User: The target is a GIY-YIG domain-containing protein: MKGTYTLLIKVPKNIEVRIGKLGKINFKKGFYAYVGSALNGLEKRIERHLRKEKKLRWHIDYLLENAEIAEVIYAETDARVECKIAGKLNENLEFVKKFGCSDCKCKSHLFYHTNFSELNNMISEAFKKNKLPWKKLQQRV

The starting antibody Fv, numbered sequentially along each chain, is: VH: QVQLVQSGAEVKKPGASVKVSCKASGYISDLQLMHWVRQAPGQGLEWMGYIFPALSFAKYNEKFKGKATMTSDTSASTAYMELSSLRSDDTAVYYCARNAVSSQYLLAYWGQGTTVTVSS VL: DIVMTQSPSTLSASVGDRVTITCKASQSVGSRLAWYQQKPGKAPKLLISDASTLQSGVPSRFSGSGSGTEFTLTISSLQPDDFATYFCQQYYSLPVTFGQGTKLEIK

Predicted starting complex, target first:
Amino acid sequence: MKGTYTLLIKVPKNIEVRIGKLGKINFKKGFYAYVGSALNGLEKRIERHLRKEKKLRWHIDYLLENAEIAEVIYAETDARVECKIAGKLNENLEFVKKFGCSDCKCKSHLFYHTNFSELNNMISEAFKKNKLPWKKLQQRV
Amino acid sequence: QVQLVQSGAEVKKPGASVKVSCKASGYISDLQLMHWVRQAPGQGLEWMGYIFPALSFAKYNEKFKGKATMTSDTSASTAYMELSSLRSDDTAVYYCARNAVSSQYLLAYWGQGTTVTVSS
Amino acid sequence: DIVMTQSPSTLSASVGDRVTITCKASQSVGSRLAWYQQKPGKAPKLLISDASTLQSGVPSRFSGSGSGTEFTLTISSLQPDDFATYFCQQYYSLPVTFGQGTKLEIK
């Protein structure tokens, strides 16, 4: 399966995390949206993000050691829309500079908001405006 | 709370197949896996693999590749594990288990087990 | 595959005793180690996660310790309900693996 996804991440307290070669970054308590894509094996990519037991490779891996994925929003698509989704979120959200952007010219693929429901709605609207047949996977407690 | 209810005991002849079901109820997360674990009579526990029901993605312990097939029906909140080409040493109790929210491989919730007996 | 070795295989004890069960991993698993209790004819029950985190509803007489390759489950004062088989499990990497079990019997 090929497609684009967004991880909705809860950071339960203020933390400082070394993010690979980006160095130490302060993450505020709240909610983060990470935008990614998979050229092959979208299901395998999502499963990899959900597990803690992995070799740290991407910027997101370092953050996820200290945070929880609350939802996954994804769409199966052949279209290259990762940067379009990230660009849409960048219009209205605070972002972590250069996070997840080694392969593109986006300012960031990681965005911040204090309110879960508002962030969730912004993600859904970004997928809807790009005409993506999106689905949502939710964490429950 | 989370409950996993498995299908009943099965008695099979060598060469047959069997399909065990595991229905989940209570708190169900779209992000959780369904694991399968085998326990032969008087023996320890052996992990067989998991299905990720939301994405229909399965991962197997190499020992059980070709022997076990794990599937799911998300509309019925049910996972399935099928054993093919049964032999007498496949006689065991088969458990389904769901991971803790905090870790995909920590088996927090268990079904009651399904006894599969393979005899000639 | 990470081999988990428990000792002892069988342990005889009396109500009120303090008992210790050891689990050794063939390579480091960090703190990703769980303990389960299993009674005859029943499914395993998760007691402890992350080597030392007691699960909700599990009596405080159960405790776990260790990291890396050596782990211990301790029951500080045995009760009649504690006679069962105990398994450790690593969840550091796939395939997840279990110790062979320790049967705790009444003396």
């Amino acid at each position: 399966m090929k497609g684009t996804y967004t991880l909705l991440i809860k950071v339960p307290k203020n933390i400082e995390v070394r993010i690979g070669k980006l160095g130490k970054i302060n993450f505020k308590k709240g909610f983060y949206a990470y935008v990614g894509s998979a050229l092959n094996g979208l299901e395998k990519r999502i499963e990899r993000h959900l597990r803690k037991e992995k070799k740290l490779r991407w910027h997101i891996d370092y953050l996820l050691e200290n945070a929880e994925i609350a939802e996954v929003i994804y769409a199966e698509t052949d279209a290259r829309v990762e940067c379009k989704i990230a660009g849409k979120l960048n219009e209205n959200l605070e972002f972590v500079k250069k996070f997840g952007c080694s392969d593109c010219k986006c300012k960031s693929h990681l965005f911040y908001h204090t309110n879960f429901s508002e962030l969730n709605n912004m993600i859904s609207e970004a997928f809807k405006k790009n005409k993506l047949p999106w689905k949502k996977l939710q964490q429950r407690v | 709370q989370v409950q996993l209810v498995q299908s009943g005991a099965e008695v099979k002849k060598p060469g047959a197949s069997v399909k065990v079901s595991c229905k989940a109820s209570g708190y169900i997360s779209d992000l959780q896996l369904m694991h399968w674990v085998r326990q032969a009579p008087g023996q320890g526990l052996e992990w067989m693999g998991y299905i990720f029901p939301a994405l229909s993605f399965a991962k197997y312990n190499e020992k059980f590749k070709g022997k076990a097939t794990m599937t799911s029906d998300t509309s019925a909140s049910t996972a399935y594990m099928e054993l093919s080409s049964l032999r007498s040493d496949d006689t065991a109790v088969y458990y389904c288990a769901r991971n803790a929210v905090s870790s995909q491989y920590l088996l927090a919730y268990w079904g009651q087990g399904t006894t599969v007996t393979v005899s000639s | 595959d990470i081999v988990m070795t428990q000792s002892p295989s069988t342990l005889s004890a009396s109500v009120g005793d303090r008992v210790t069960i050891t689990c050794k991993a063939s390579q480091s698993v960090g703190s990703r180690l769980a303990w389960y209790q299993q009674k005859p004819g029943k499914a395993p029950k998760l007691l402890i996660s992350d080597a030392s985190t007691l699960q909700s509803g599990v009596p405080s007489r159960f405790s776990g310790s260790g990291s890396g390759t050596e782990f211990t489950l301790t029951i500080s004062s045995l009760q009649p309900d504690d006679f069962a088989t105990y398994f450790c499990q690593q969840y550091y990497s796939l395939p997840v693996t279990f110790g062979q079990g320790t049967k705790l019997e009444i003396k």

Advisor: All structures and binding effects here are computed predictions, and none has been tested by experiment.

User: What does VH Asp30Leu/Val101Arg do?

Advisor: The modelled interface deteriorates, so the start remains the working design. In CDR-H1, VH Asp30 rests against target Leu137 and Gln138 and hydrogen-bonds to the Gln138 backbone, whereas leucine only grazes Gln138. In CDR-H3, VH Arg101 keeps valine's contact with target Gln139 and adds a salt bridge to Glu68, apparently too little to compensate.

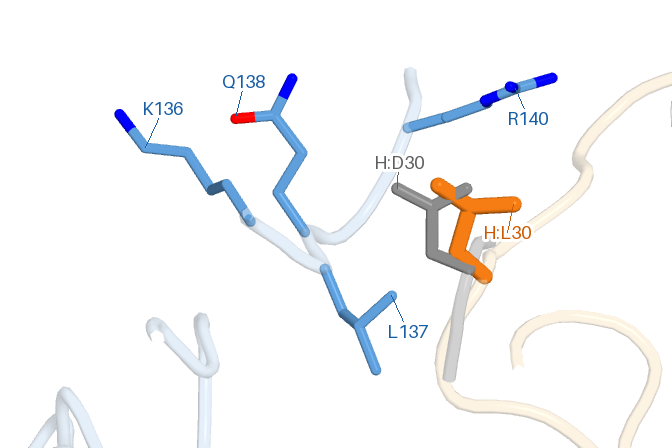
VH Asp30Leu is shown near target Leu137, Gln138 and Arg140, with the old side chain gray, the new one orange and target residues blue. The close-ups each come from a single predicted structure, whose polar contacts are dashed; the description keeps to bonds found in a majority of the models.

User: What about VH Tyr27Leu/Phe52Leu?

Advisor: This candidate improves the modelled interface and becomes the working design. VH Tyr27 in CDR-H1 has no stable partner, but leucine reaches target Arg140 and Val141. In CDR-H2, VH Leu52 keeps phenylalanine's contact with target Glu47 while losing Leu50. The new packing at the target's tail may explain the gain, though neither change is seen alone.

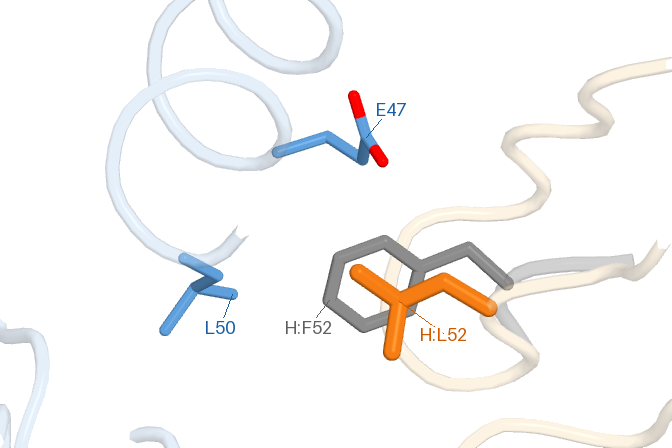
VH Phe52Leu is shown beside target Glu47 and Leu50.

User: How does VH Phe57Tyr/Ser103Tyr fare?

Advisor: The modelled interface deteriorates, and the pair is dropped. VH Tyr57 in CDR-H2 adds target Glu43 to phenylalanine's contacts with Lys44 and Glu47. VH Tyr103 in CDR-H3 meets target Lys52, where serine makes no lasting contact. However, VH Ala54 leaves target Leu137, and VH Gln104 trades hydrogen bonds to the target backbone at Leu50 and Lys52 for a bond to Glu53. Those shifts may outweigh the added packing.

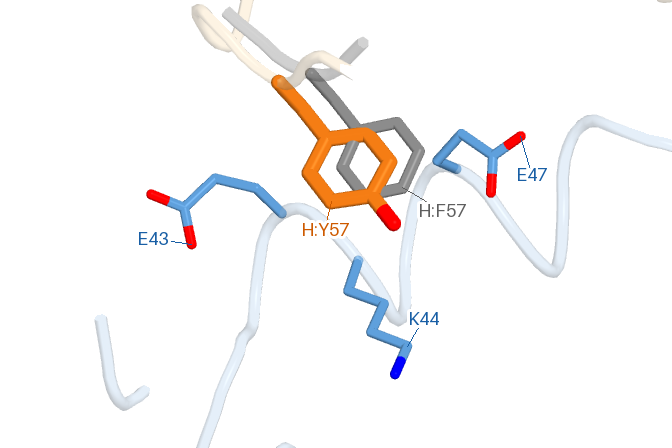
VH Phe57Tyr appears with target Glu43, Lys44 and Glu47.

User: And VH Phe57Tyr/Asn99Gly?

Advisor: Here the modelled interface improves, and both changes are kept. VH Tyr57 again adds target Glu43, its hydroxyl plausibly suiting this charged helix face. Neither asparagine nor glycine at VH 99 in CDR-H3 holds a target contact, so any effect there is probably indirect. Elsewhere, VH Ile28 gains a backbone hydrogen bond with target Arg140, while VH Leu31 exchanges target Gln138 and Gln139 for Ala70. Since VH Tyr57 also appears in the previous candidate, the accompanying change seems to matter.

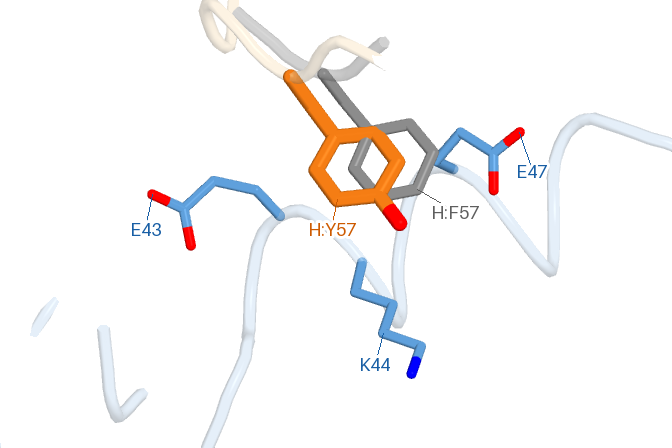
Target Glu43, Lys44 and Glu47 are drawn around VH Phe57Tyr.

User: What happens with VH Ser103Tyr/VL Tyr92Asn?

Advisor: The modelled interface improves, making this the working design. VH Ser103 only brushes target Glu53, while tyrosine lies against Lys52, as an aromatic ring can along lysine's aliphatic stem. VH Ser102 gains a backbone hydrogen bond with that lysine, and VH Tyr105 a hydrogen bond to target Arg51. In CDR-L3, VL Asn92 just reaches target Glu53, where tyrosine has no stable contact. Given its earlier showing, any benefit of VH Tyr103 seems to depend on context, and the VL change may contribute.

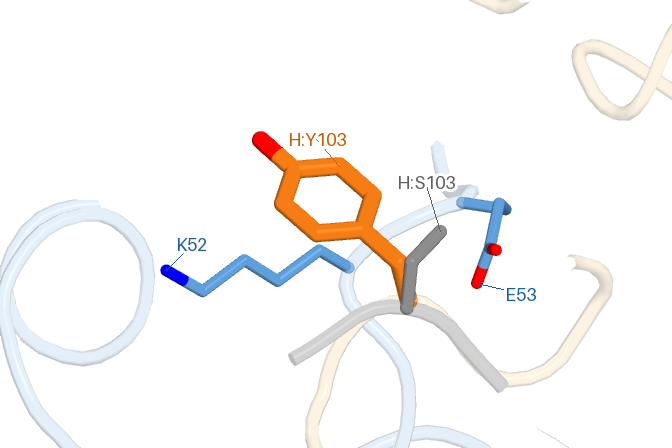
VH Ser103Tyr is shown with target Lys52 and Glu53.

User: What is the effect of VH Ser29Asn/Leu52Met?

Advisor: The modelled interface deteriorates sharply, so the working design stands. VH Asn29 in CDR-H1 touches target Gln139 as serine does. VH Met52 meets target Glu47 and Leu50, both of which leucine now reaches too. VH Leu31 loses target Ala70, but the contacts hardly explain so large a decline.

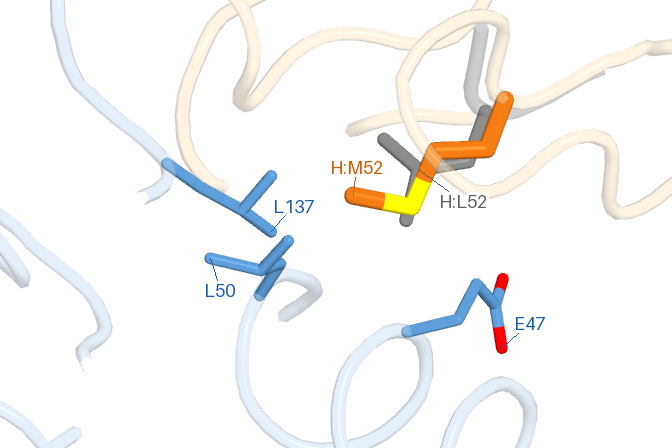
VH Leu52Met appears near target Glu47, Leu50 and Leu137.

User: How about VH Asp30Glu/Leu33Phe?

Advisor: A large deterioration of the modelled interface rules this candidate out. In the working design, VH Asp30 packs against target Arg140 and forms a salt bridge with it. Glutamate keeps the hydrogen bonds to target Gln138 but loses the arginine, suggesting that length matters as well as charge. In the same loop, VH Leu33 scarcely reaches target Glu47, while phenylalanine contacts Glu47, Leu50 and Arg51. Despite that extra packing, the backbone bonds from VH Ile28 and Ser102 to the target disappear.

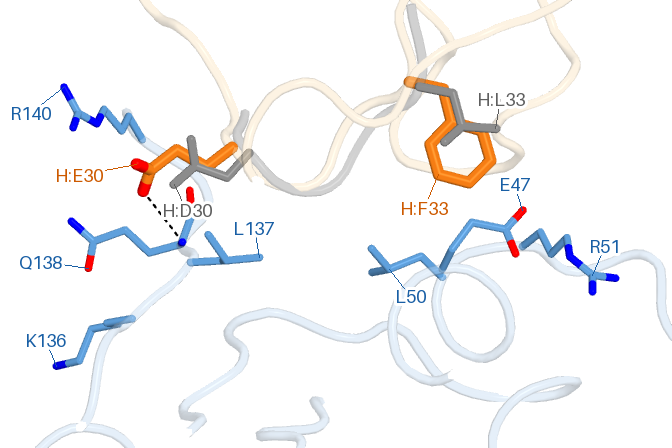
VH Asp30Glu/Leu33Phe is shown with target Glu47, Leu50, Arg51, Gln138 and Arg140.

User: And VH Asp30Glu/Tyr103Ser?

Advisor: The modelled interface deteriorates, and neither change is kept. VH Glu30 again misses target Arg140. Serine at VH 103 gives up target Lys52, and the hydrogen bonds from VH Ser102 to target Lys52 and VH Tyr105 to target Arg51 vanish too. That fits a role for the tyrosine in supporting CDR-H3, though either change could cause the decline.

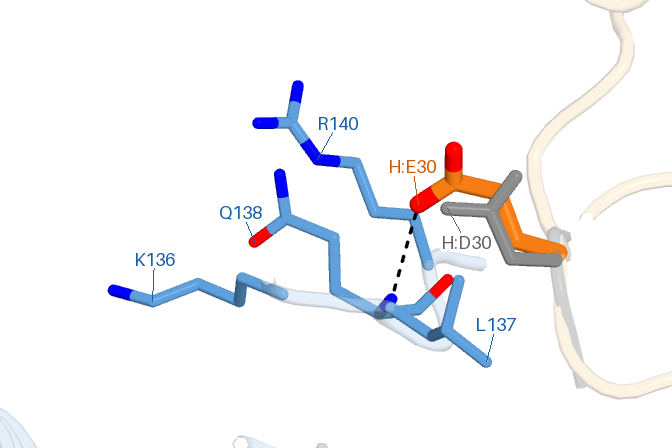
VH Asp30Glu is drawn beside target Leu137, Gln138 and Arg140.

User: What does VH Leu55Val/Tyr57His give?

Advisor: The modelled interface deteriorates badly, leaving the working design as it is. VH Leu55 in CDR-H2 nestles among target Glu43, Ile46, Tyr74 and Leu137, while VH Tyr57 covers the adjoining helix face. The candidate cannot be placed reliably on the target, so its contacts are unknown. Valine may be too short for that largely hydrophobic patch, and histidine offers a smaller ring.

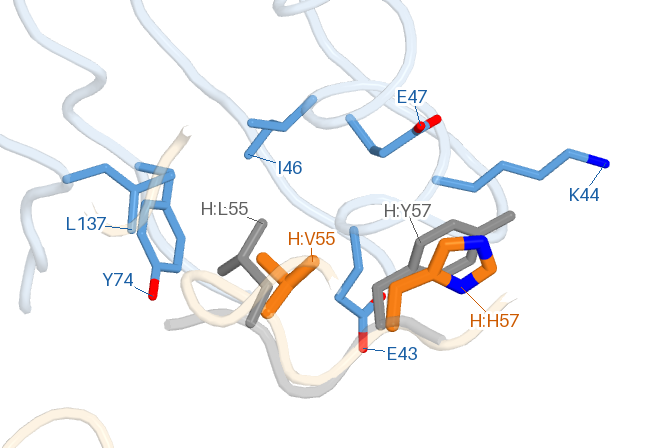
VH Leu55Val/Tyr57His is overlaid on the earlier design's pose, near target Glu43, Lys44, Ile46, Glu47, Tyr74 and Leu137.

User: How does VH Asp30Glu/Gln104Pro compare?

Advisor: It brings a steep deterioration in the modelled interface and is set aside. VH Glu30 once more lacks the salt bridge to target Arg140. VH Gln104 in CDR-H3 hydrogen-bonds to the target's Leu50 backbone and, through its own backbone, to Glu53. Proline, with neither a side-chain amide nor a backbone NH, retains only the packing against target Arg51. Both losses probably contribute.

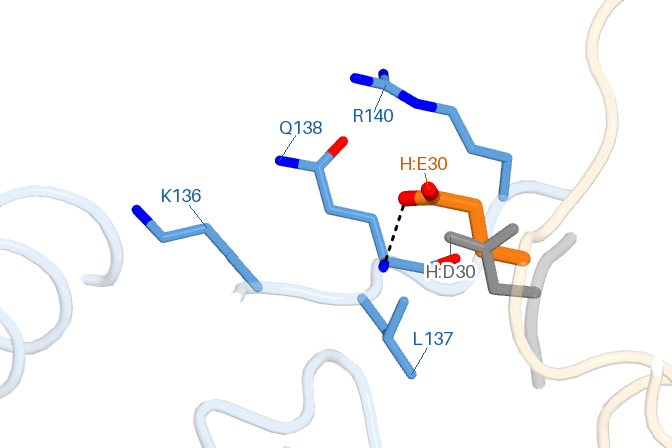
Target Lys136, Leu137, Gln138 and Arg140 are shown around VH Asp30Glu.

User: What about VH Leu27Asp/Leu55Gln?

Advisor: The modelled interface deteriorates greatly, so both leucines stay. VH Leu27 now rests against target Gln139, and VH Leu55 occupies the patch around target Ile46 and Tyr74. No dependable binding arrangement emerges for the candidate. One possible reason is the cost of drawing charged or polar groups out of water into places leucine fills.

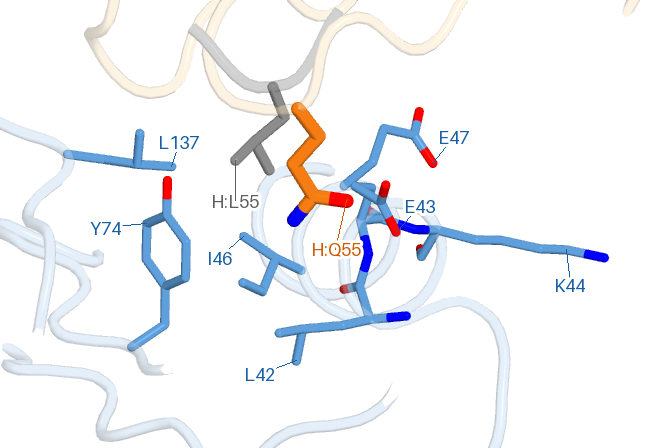
VH Leu55Gln is laid onto the earlier design's pose beside target Glu43, Ile46, Tyr74 and Leu137.

User: And VH Leu55His/Gln104Arg?

Advisor: With this pair the modelled interface deteriorates severely, and it is discarded. Its position on the target is too uncertain to assign contacts. Histidine would put a polar ring in the hydrophobic seat of VH Leu55, while arginine would replace the hydrogen-bonding VH Gln104 with a positive charge near target Arg51 and Lys52. Either could be responsible.

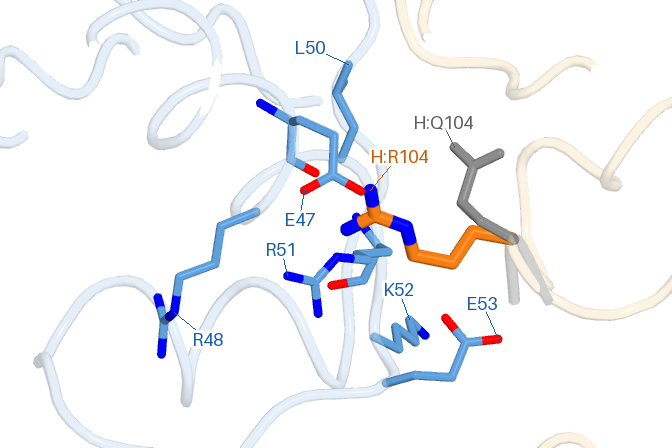
VH Gln104Arg is superimposed on the earlier design's pose near target Leu50, Arg51, Lys52 and Glu53.

User: What comes of VH Ser29Gln/Tyr57Asn?

Advisor: The modelled interface deteriorates markedly, and the working design is unchanged. VH Ser29 lies against target Gln139, and VH Tyr57 spans target Glu43, Lys44 and Glu47, but the prediction offers no trustworthy placement for their replacements. Asparagine probably cannot cover the helix as tyrosine does, and glutamine may crowd CDR-H1.

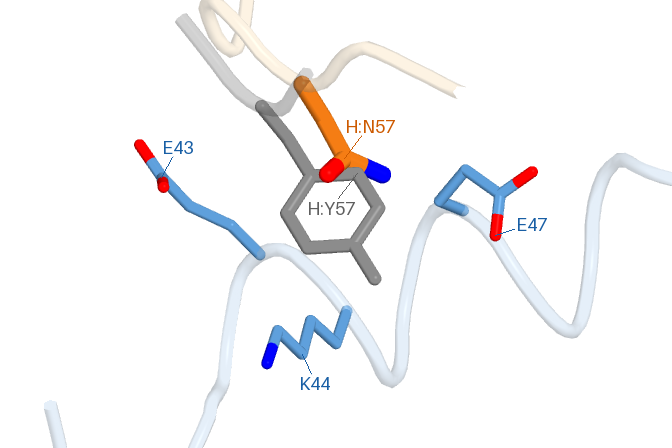
VH Tyr57Asn is shown with target Glu43, Lys44 and Glu47.

User: How does VH Leu33Ile/Tyr105Phe do?

Advisor: The modelled interface deteriorates by a wide margin, so neither change carries forward. VH Ile33 loses leucine's faint contact with target Glu47. VH Phe105 in CDR-H3 keeps the packing against target Arg51 and Glu53 and the backbone bond to Glu53, but lacks tyrosine's hydroxyl and its hydrogen bond to Arg51. VH Ser102 and Gln104 also lose bonds to the target backbone. The hydroxyl may help hold the loop, although its effect is not isolated.

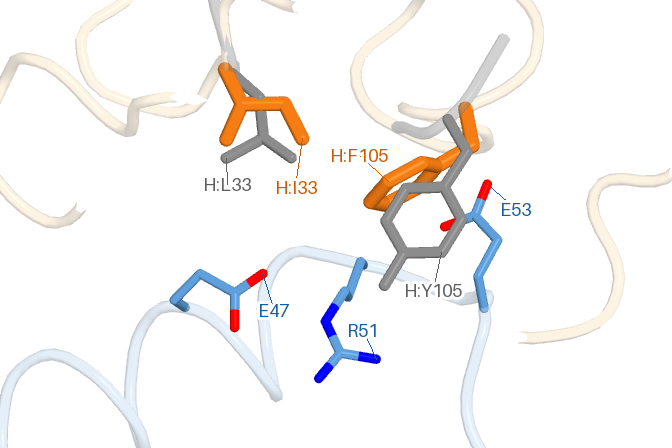
VH Leu33Ile/Tyr105Phe appears with target Glu47, Arg51 and Glu53.

User: Which design ranks highest overall?

Advisor: The working design carrying VH Tyr27Leu/Phe52Leu/Phe57Tyr/Asn99Gly/Ser103Tyr and VL Tyr92Asn does. Its modelled interface is confidently predicted and greatly improved over the start.

Its sequence is: VH: QVQLVQSGAEVKKPGASVKVSCKASGLISDLQLMHWVRQAPGQGLEWMGYILPALSYAKYNEKFKGKATMTSDTSASTAYMELSSLRSDDTAVYYCARGAVSYQYLLAYWGQGTTVTVSS VL: DIVMTQSPSTLSASVGDRVTITCKASQSVGSRLAWYQQKPGKAPKLLISDASTLQSGVPSRFSGSGSGTEFTLTISSLQPDDFATYFCQQYNSLPVTFGQGTKLEIK

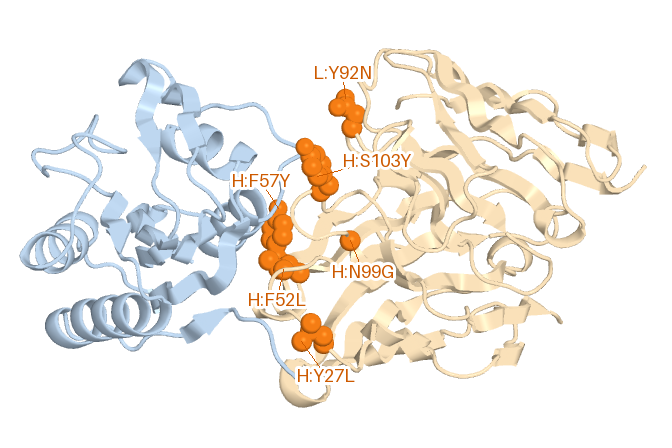
The whole complex is shown with the target pale blue, the binder pale orange and side chains that differ from the start as orange spheres.

User: What does this target want from a binder?

Advisor: The predictions favor an interface carried mostly by VH, though paired changes make each preference an inference. Along the target's tail, they favor leucine at VH 27 and a small serine at VH 29 against Gln139, with aspartate at VH 30 bonding to Gln138 and Arg140.

Around the target's helix, they favor leucines at VH 31 and 52 against Leu50, leucine at VH 55 among Ile46, Tyr74 and Leu137, and tyrosines at VH 50 and 57 by Glu47. From target Leu50 to Glu53, they favor backbone bonding by VH Ser102, aromatic packing by VH Tyr103 in this setting, and the hydrogen bonds of VH Gln104 and Tyr105.

They argue against longer side chains at VH 29 or 30, shorter or polar ones at VH 55, smaller ones at VH 57, proline or arginine at VH 104, and removing the hydroxyl at VH 105. Extra packing or a new salt bridge is not expected to guarantee tighter binding when existing hydrogen bonds are lost.